# Editing a nanobody against a response regulator

The target is a response regulator from Planctomycetota, or possibly one domain of it. The binder is a 125-residue nanobody.

Target sequence: MLAKQAAMSRRGTVLLVDDNELFRESLADLLALEGAEICEAANGREALEKAKSRALDLAVLDLNLPDTTGVKVYSEIVRVQPTPCIFMTAEAEAALVDEAFELHPLELLRKPFEIGVFRDLVRRVLFGK

Starting binder: QVQLQESGGGLVQAGGSLRLSCAASGRTSSIKAMGWFRQAPGKEREFVATIDWHAFFVYYTDSVKGRFTISRDNAKNTVYLQMNSLKPDDTAVYYCAAAVKESFEYYLESEFDYWGQGTQVTVSS

The two are predicted to dock like this:
């Protein structure tokens, strides 16, 4: 009973970081349909504040943020809590992409990306499907 | 209320390339996604590639992944399908389609409200 109730009440919590409001809202809607709980941030400062205040099951980060890079944000997140990561980018310098891969993300997605690829990855990470 | 005009079809040898264009006119502000379906002789129309209005997400049928690229020109209300490494099996009438409702399933024909007249693509061996 207790273990089953705990499993049923726990939803995967995703930190979603992107400065493009429409894109972020679109992706948040998709994640909500998959049953995730979403923490949104528009920049690195907000992302770190939320990472310090909540347990996270997945971080989804744009590499280019208005105040910093997704690489720097993720480096700080892992110092607070172990969290798997998906990086996103429209365009990024090769050096930044190389830095991102050194952090061993689950995936780096180039925008525009196939929504099925993202959906399948999230299902696997959060719900083992 | 939305009109779609395809162009760029034609005859090409296997291994070659074509670029299809679809220009939208009319009430284009209502468009949420555009893309391409195709119908080969004797077959049902099938999904090829679509892109949402903001170019956040793309959708491809498996047989064209890595060979076809869909893109969009916001200023011209136009979508393009760059078709590389064409095979005889790609021979079909290619239809442009536009959706006016939000969806995460722009690979489904039922999500699309407006259709072009089609442009023939023929790939010879």
């Amino acid at each position: 009973m207790l273990a089953k109730q705990a499993a049923m009440s726990r939803r995967g919590t995703v930190l979603l970081v992107d400065d493009n409001e429409l894109f972020r809202e679109s992706l948040a809607d998709l994640l909500a349909l998959e049953g995730a709980e979403i923490c949104e941030a528009a920049n690195g400062r907000e992302a770190l504040e939320k990472a310090k205040s909540r347990a996270l099951d997945l971080a989804v980060l744009d590499l280019n943020l208005p105040d910093t890079t997704g690489v720097k944000v993720y480096s700080e997140i892992v110092r607070v809590q172990p969290t798997p990561c998906i990086f996103m980018t429209a365009e990024a310098e090769a050096a930044l992409v190389d830095e991102a891969f050194e952090l061993h993300p689950l995936e780096l997605l180039r925008k525009p990306f196939e929504i099925g690829v993202f959906r399948d990855l999230v299902r696997r990470v959060l719900f083992g499907k | 209320q939305v009109q779609l005009q395809e162009s760029g079809g034609g005859l090409v040898q296997a291994g070659g390339s074509l670029r299809l264009s679809c220009a939208a006119s009319g009430r284009t502000s209502s468009i949420k996604a555009m893309g391409w379906f195709r119908q080969a002789p004797g077959k049902e129309r099938e999904f090829v590639a679509t892109i949402d209005w903001h170019a956040f997400f793309v959708y491809y049928t498996d047989s064209v992944k890595g060979r076809f690229t869909i893109s969009r020109d916001n200023a011209k209300n136009t979508v393009y399908l760059q078709m590389n490494s064409l095979k005889p099996d790609d021979t079909a009438v290619y239809y442009c389609a536009a959706a006016v409702k939000e969806s995460f399933e722009y690979y489904l024909e039922s999500e699309f409200d407006y259709w072009g007249q089609g442009t023939q693509v023929t790939v010879s061996s």

The target's site combines a largely hydrophobic helical face, from Leu22 to Leu33, with the loop from Pro112 to Glu114 and the helix that follows it. Numbering is sequential along each chain, and edits are always to the binder. Every structure here is a computed model, and every outcome is a prediction rather than a measurement.

## Histidine in place of Phe56

Problem: How does a smaller, polar ring fare in CDR2?

Solution: The variant is predicted to bind far worse than the start. Phe56 rests against target Leu22 and Phe23, with a backbone hydrogen bond to Phe113. Histidine yields no reliable pose, perhaps because it suits this oily patch poorly.

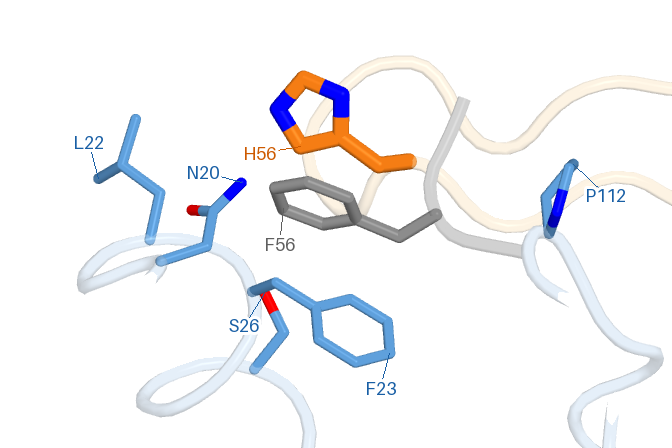
Histidine in place of Phe56 near target Leu22 and Phe23, with the old side chain gray, the new orange and the target blue. In every panel, a dashed line is a polar contact in that particular model; the text goes by what most predictions agree on, which may be fewer bonds.

## Arginine in place of Phe57 and Val58, leucine in place of Phe104

Problem: What do two charges in CDR2 and an aliphatic residue in CDR3 do?

Solution: Predicted binding is far worse, with no dependable pose. Originally, Phe57 meets target Phe23, Leu27, Phe113 and Ile115, while Val58 lines the target's loop. Burying charge there is probably costly, though no edit is isolated.

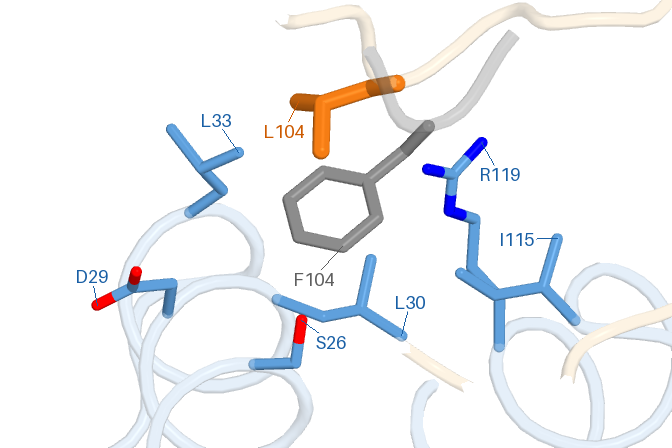
Leucine in place of Phe104, overlaid on the earlier pose, near target Leu30 and Leu33.

## Tyrosine in place of Phe104

Problem: What does adding a hydroxyl here do?

Solution: This variant is predicted to bind far worse. Phe104 nestles among target Asp29, Leu30, Leu33 and Ile115, whereas tyrosine leaves the pose uncertain. The hydroxyl may lack room or a partner.

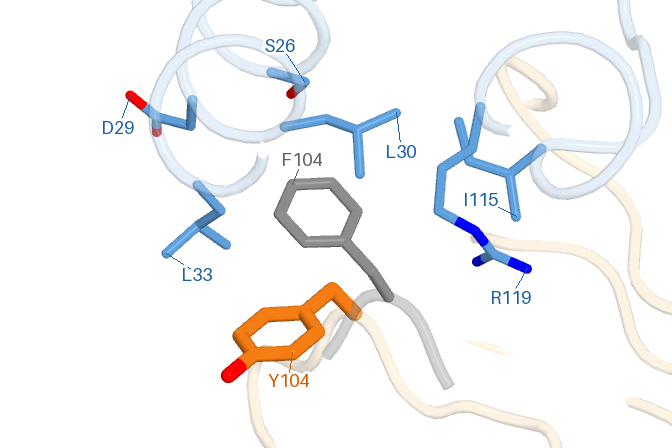
Tyrosine in place of Phe104 beside target Asp29, Leu30 and Leu33.

## Leucine in place of Phe56

Problem: How does a nonaromatic hydrophobe compare?

Solution: It is predicted to bind far worse, and no credible pose emerges. Covering target Leu22 and Phe23 seems to involve shape as well as hydrophobicity.

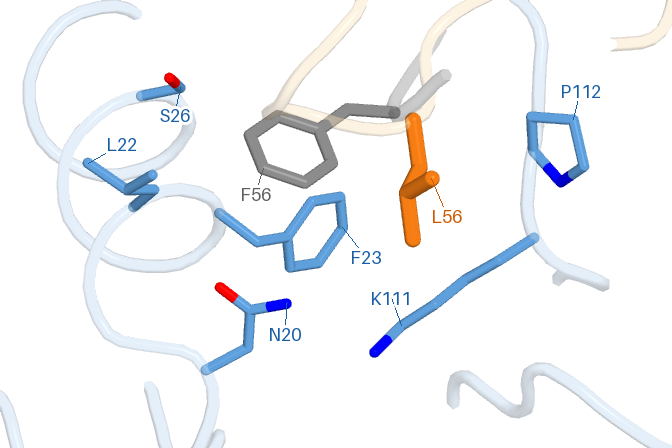
Leucine in place of Phe56 near target Leu22 and Phe23.

## Isoleucine in place of Ala55, valine in place of Phe56

Problem: What happens when bulk shifts along CDR2?

Solution: The pair is predicted to bind worse. Ile55 presses on target Pro112, which alanine only grazes, and binder His54 reaches Leu22. However, Val56 loses target Leu22 and Phe57 loses target Phe23, which may outweigh those gains.

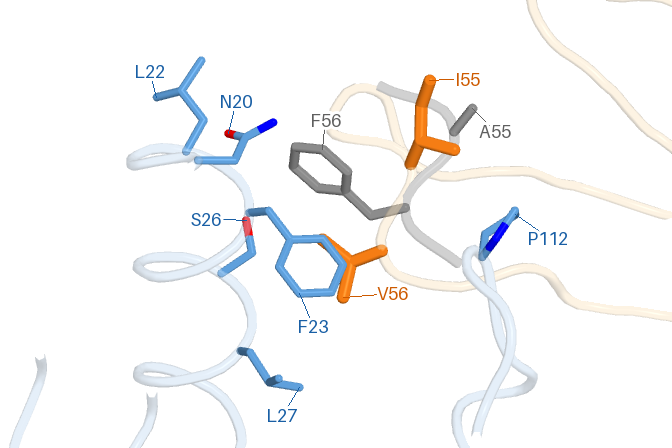
Isoleucine in place of Ala55 and valine in place of Phe56, near target Phe23 and Pro112.

## Tyrosine in place of Phe57

Problem: What does a hydroxyl do on this CDR2 ring?

Solution: The variant is predicted to bind better and becomes the current lead. Tyr57 keeps the ring's contacts and adds hydrogen bonds to target Ser26 and the Leu27 backbone, partners that plausibly offset burying a polar group. Binder Phe56 also gains contact with Ser26.

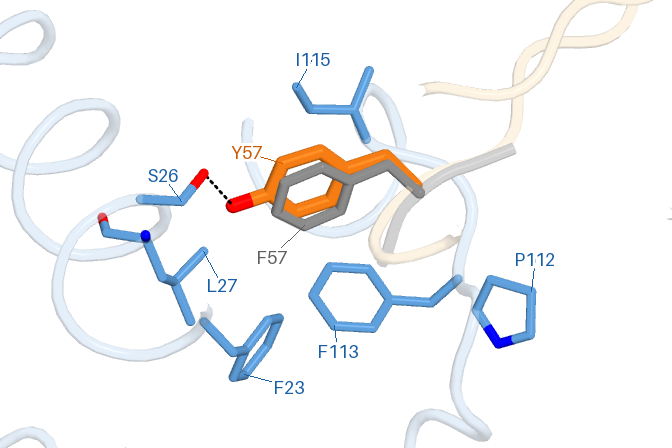
Tyrosine in place of Phe57 among target Phe23, Ser26 and Leu27.

## Glutamate in place of Val100, glycine in place of Glu102

Problem: What follows from moving a charge within CDR3 and adding flexibility?

Solution: Predicted binding is better, so both edits join the current lead. Neither position steadily touches the target, before or after, so contacts do not explain the gain.

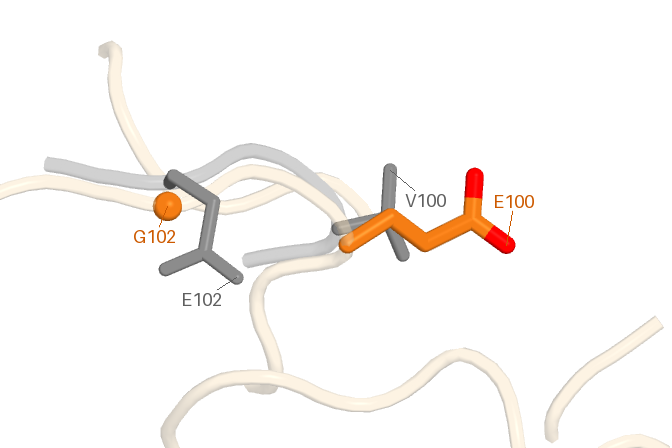
Glutamate in place of Val100 and glycine in place of Glu102, with no target residue close enough to draw.

## Phenylalanine in place of Tyr57

Problem: How does the original ring fare with the edited CDR3?

Solution: It is predicted to bind worse than the current lead. The ring's packing survives, but both hydrogen bonds vanish, as does packing between framework Lys65 and target Glu114. This supports a role for the hydroxyl.

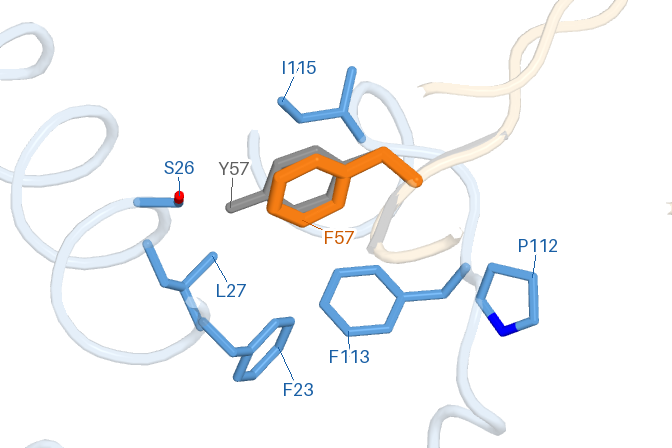
Phenylalanine in place of Tyr57 near target Ser26 and Leu27.

## Threonine in place of Phe56

Problem: What does a small, polar side chain do here?

Solution: The prediction is far worse binding, without a trustworthy pose. Threonine is probably too short and polar to cover target Leu22, Phe23 and Ser26.

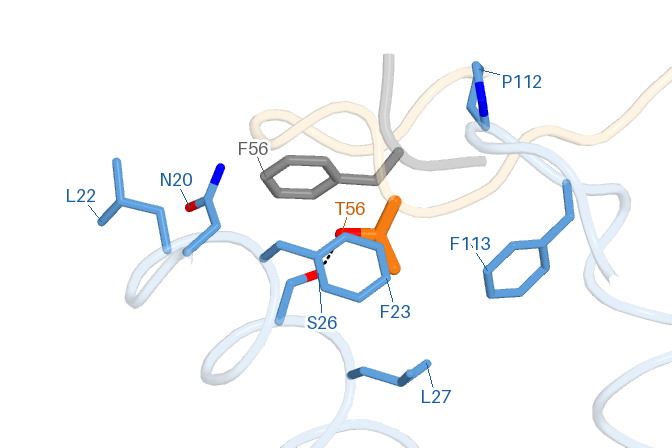
Threonine in place of Phe56 near target Leu22, Phe23 and Ser26.

## Lysine in place of Tyr59

Problem: How does a positive charge fare further along CDR2?

Solution: The variant is predicted to bind worse. Tyr59 leans on target Ile115, while lysine merely brushes Glu114. Binder Val58, Tyr60 and Lys65 stop packing against Glu114. New contacts from binder Tyr60 to Glu114, and from binder Glu105 to Ile115 and Gly116, apparently do not compensate.

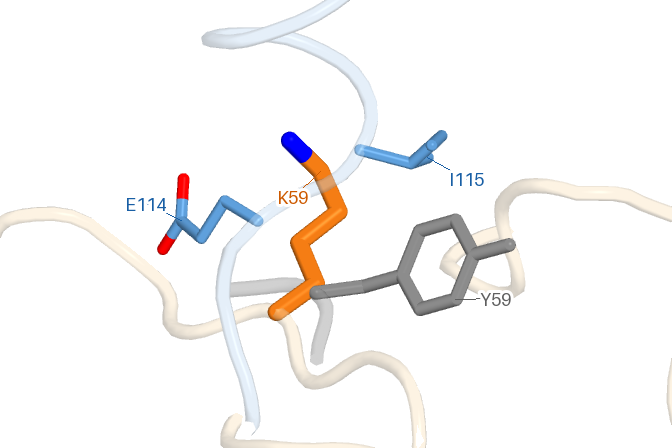
Lysine in place of Tyr59 beside target Glu114 and Ile115.

## Tyrosine in place of Phe56, phenylalanine in place of Tyr57, histidine in place of Phe104

Problem: What happens when these rings change together?

Solution: The variant is predicted to bind far worse and has no convincing pose. It removes the hydroxyl that bonds to target Ser26 and adds polarity at two hydrophobic contacts. Any of these could contribute.

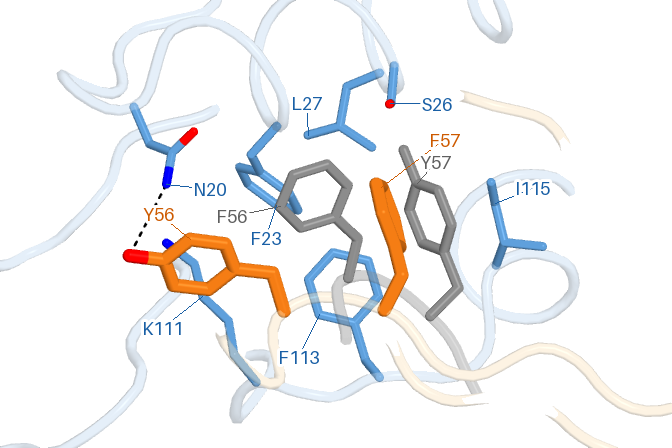
Tyrosine in place of Phe56 and phenylalanine in place of Tyr57, near target Phe23 and Leu27.

## Tryptophan in place of Phe56

Problem: How does a larger ring compare?

Solution: Tryptophan is predicted to bind worse. It retains target Leu22, Phe23 and Ser26 and the backbone bond to Phe113, so the contacts leave the decline unexplained.

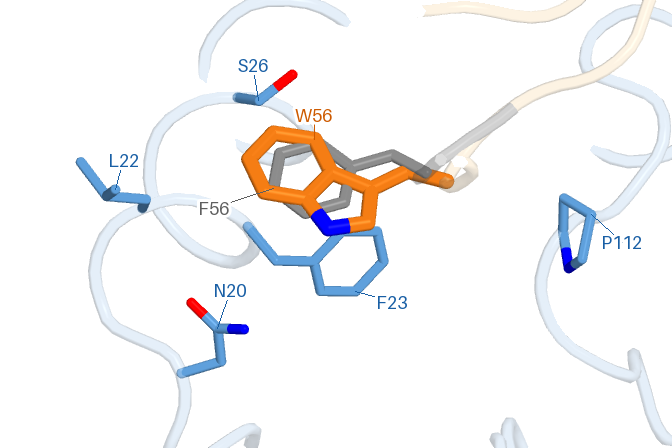
Tryptophan in place of Phe56 beside target Leu22, Phe23 and Ser26.

## Tryptophan in place of Tyr57, phenylalanine in place of Tyr59

Problem: What do these aromatic exchanges in CDR2 do?

Solution: Together they are predicted to bind far worse. Trp57 still bonds to target Ser26 but loses the bond to the Leu27 backbone. Phe59 keeps target Ile115, while binder Lys65 stops packing on Glu114. These modest changes hardly explain so large a drop.

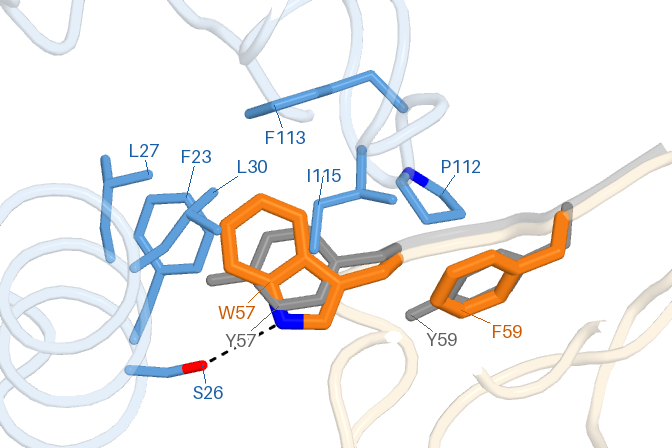
Tryptophan in place of Tyr57 and phenylalanine in place of Tyr59, near target Leu27 and Ile115.

## Tyrosine in place of Phe56, serine in place of Tyr57, asparagine in place of Tyr59

Problem: How does a more polar CDR2 fare?

Solution: Predicted binding is far worse, and the pose is unresolved. Losing both rings that touch target Ile115 is a plausible cause, but the edits cannot be separated.

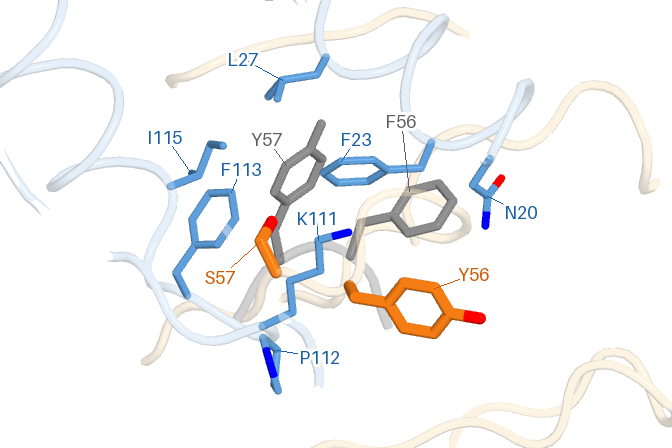
Tyrosine in place of Phe56 and serine in place of Tyr57, near target Phe23 and Ile115.

## Asparagine in place of Val58

Problem: What does an amide do at this CDR2 position?

Solution: It is predicted to bind far worse. Asn58 keeps the backbone bond to target Phe113 and adds a bond to the Glu114 backbone, but loses valine's packing along Pro112, Phe113 and Glu114. Nonpolar contact seems to matter more here.

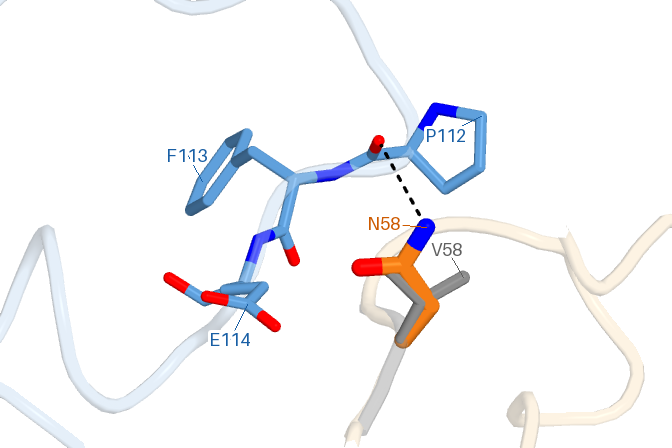
Asparagine in place of Val58 beside target Pro112, Phe113 and Glu114.

## Valine in place of Ala55, leucine in place of Val58, aspartate in place of Glu105

Problem: What do larger CDR2 hydrophobes and a shorter CDR3 acid do?

Solution: The variant is predicted to bind better and becomes the current lead. Val55 now rests on target Pro112. Leu58 gives up packing on target Glu114 but adds a backbone bond to Ile115, while Phe56 loses its bond to target Phe113. Asp105 forms a salt bridge with target Arg119, which glutamate scarcely touches. No edit can be credited alone.

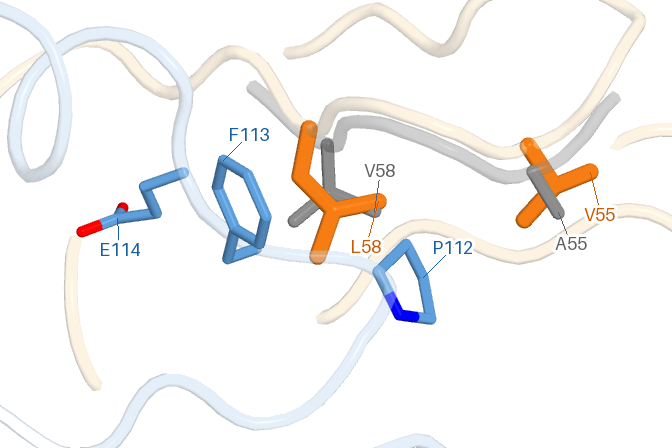
Valine in place of Ala55 and leucine in place of Val58, beside target Pro112 and Phe113.

## Phenylalanine in place of Tyr57, alanine in place of Leu58, glutamate in place of Asp105

Problem: What follows from trimming CDR2 and lengthening the acid?

Solution: Far worse binding is predicted, with no reliable pose. The hydroxyl's bonds, the packing on target Pro112 and the bridge to target Arg119 may all suffer.

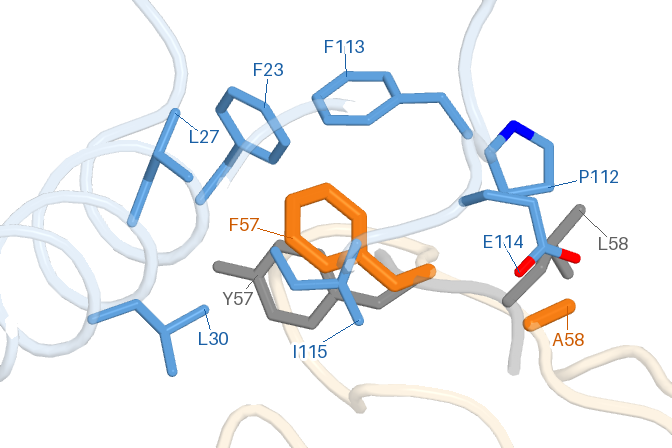
Phenylalanine in place of Tyr57 and alanine in place of Leu58, near target Leu27 and Pro112.

## Tyrosine in place of His54, methionine in place of Val55, isoleucine in place of Tyr57

Problem: How does this reshaped CDR2 fare?

Solution: It is predicted to bind far worse and finds no settled pose. Isoleucine lacks Tyr57's ring and hydroxyl, though the larger residues near target Leu22 and Pro112 may also interfere.

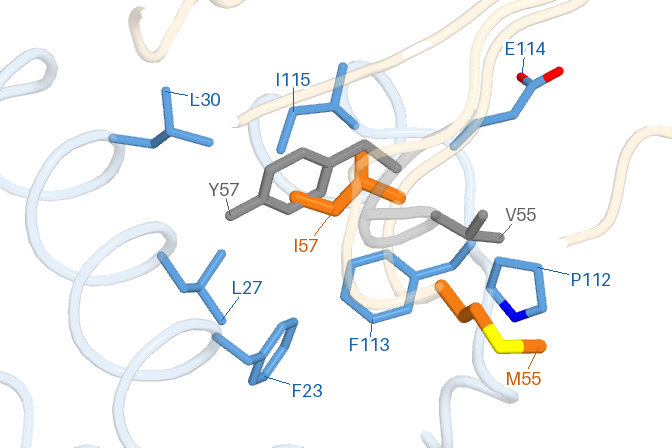
Methionine in place of Val55 and isoleucine in place of Tyr57, near target Phe23 and Pro112.

## The resulting design

The best design carries Val55, Tyr57, Leu58, Glu100, Gly102 and Asp105. It is predicted to bind far better than the start, with a confidently modelled interface.

Final binder: QVQLQESGGGLVQAGGSLRLSCAASGRTSSIKAMGWFRQAPGKEREFVATIDWHVFYLYYTDSVKGRFTISRDNAKNTVYLQMNSLKPDDTAVYYCAAAEKGSFDYYLESEFDYWGQGTQVTVSS

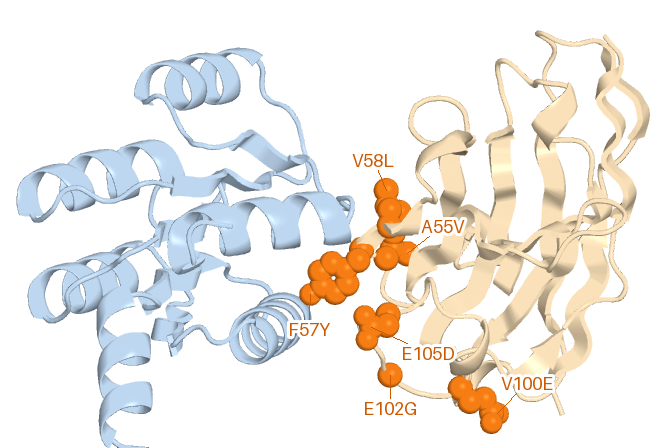
The final complex, with the target pale blue, the binder pale orange and changed side chains as orange spheres.

## What this target wants

The predictions favor a hydrophobic core: binder Phe56 over target Leu22 and Phe23, Phe104 against target Leu30 and Leu33, and Tyr57 filling the space among target Phe23, Leu27, Phe113 and Ile115 while bonding to Ser26 and the Leu27 backbone.

Around it, they favor a nonpolar residue at 58, its backbone paired with the target's loop, and a ring at 59 against target Ile115. Val55, Leu58 and Asp105, the last bridging to target Arg119, are supported only as a group, and Glu100 and Gly102 only as a pair.

The predictions argue against replacing Phe56, adding a hydroxyl at 104, removing the one at 57, or trading packing for polarity at 58 or 59.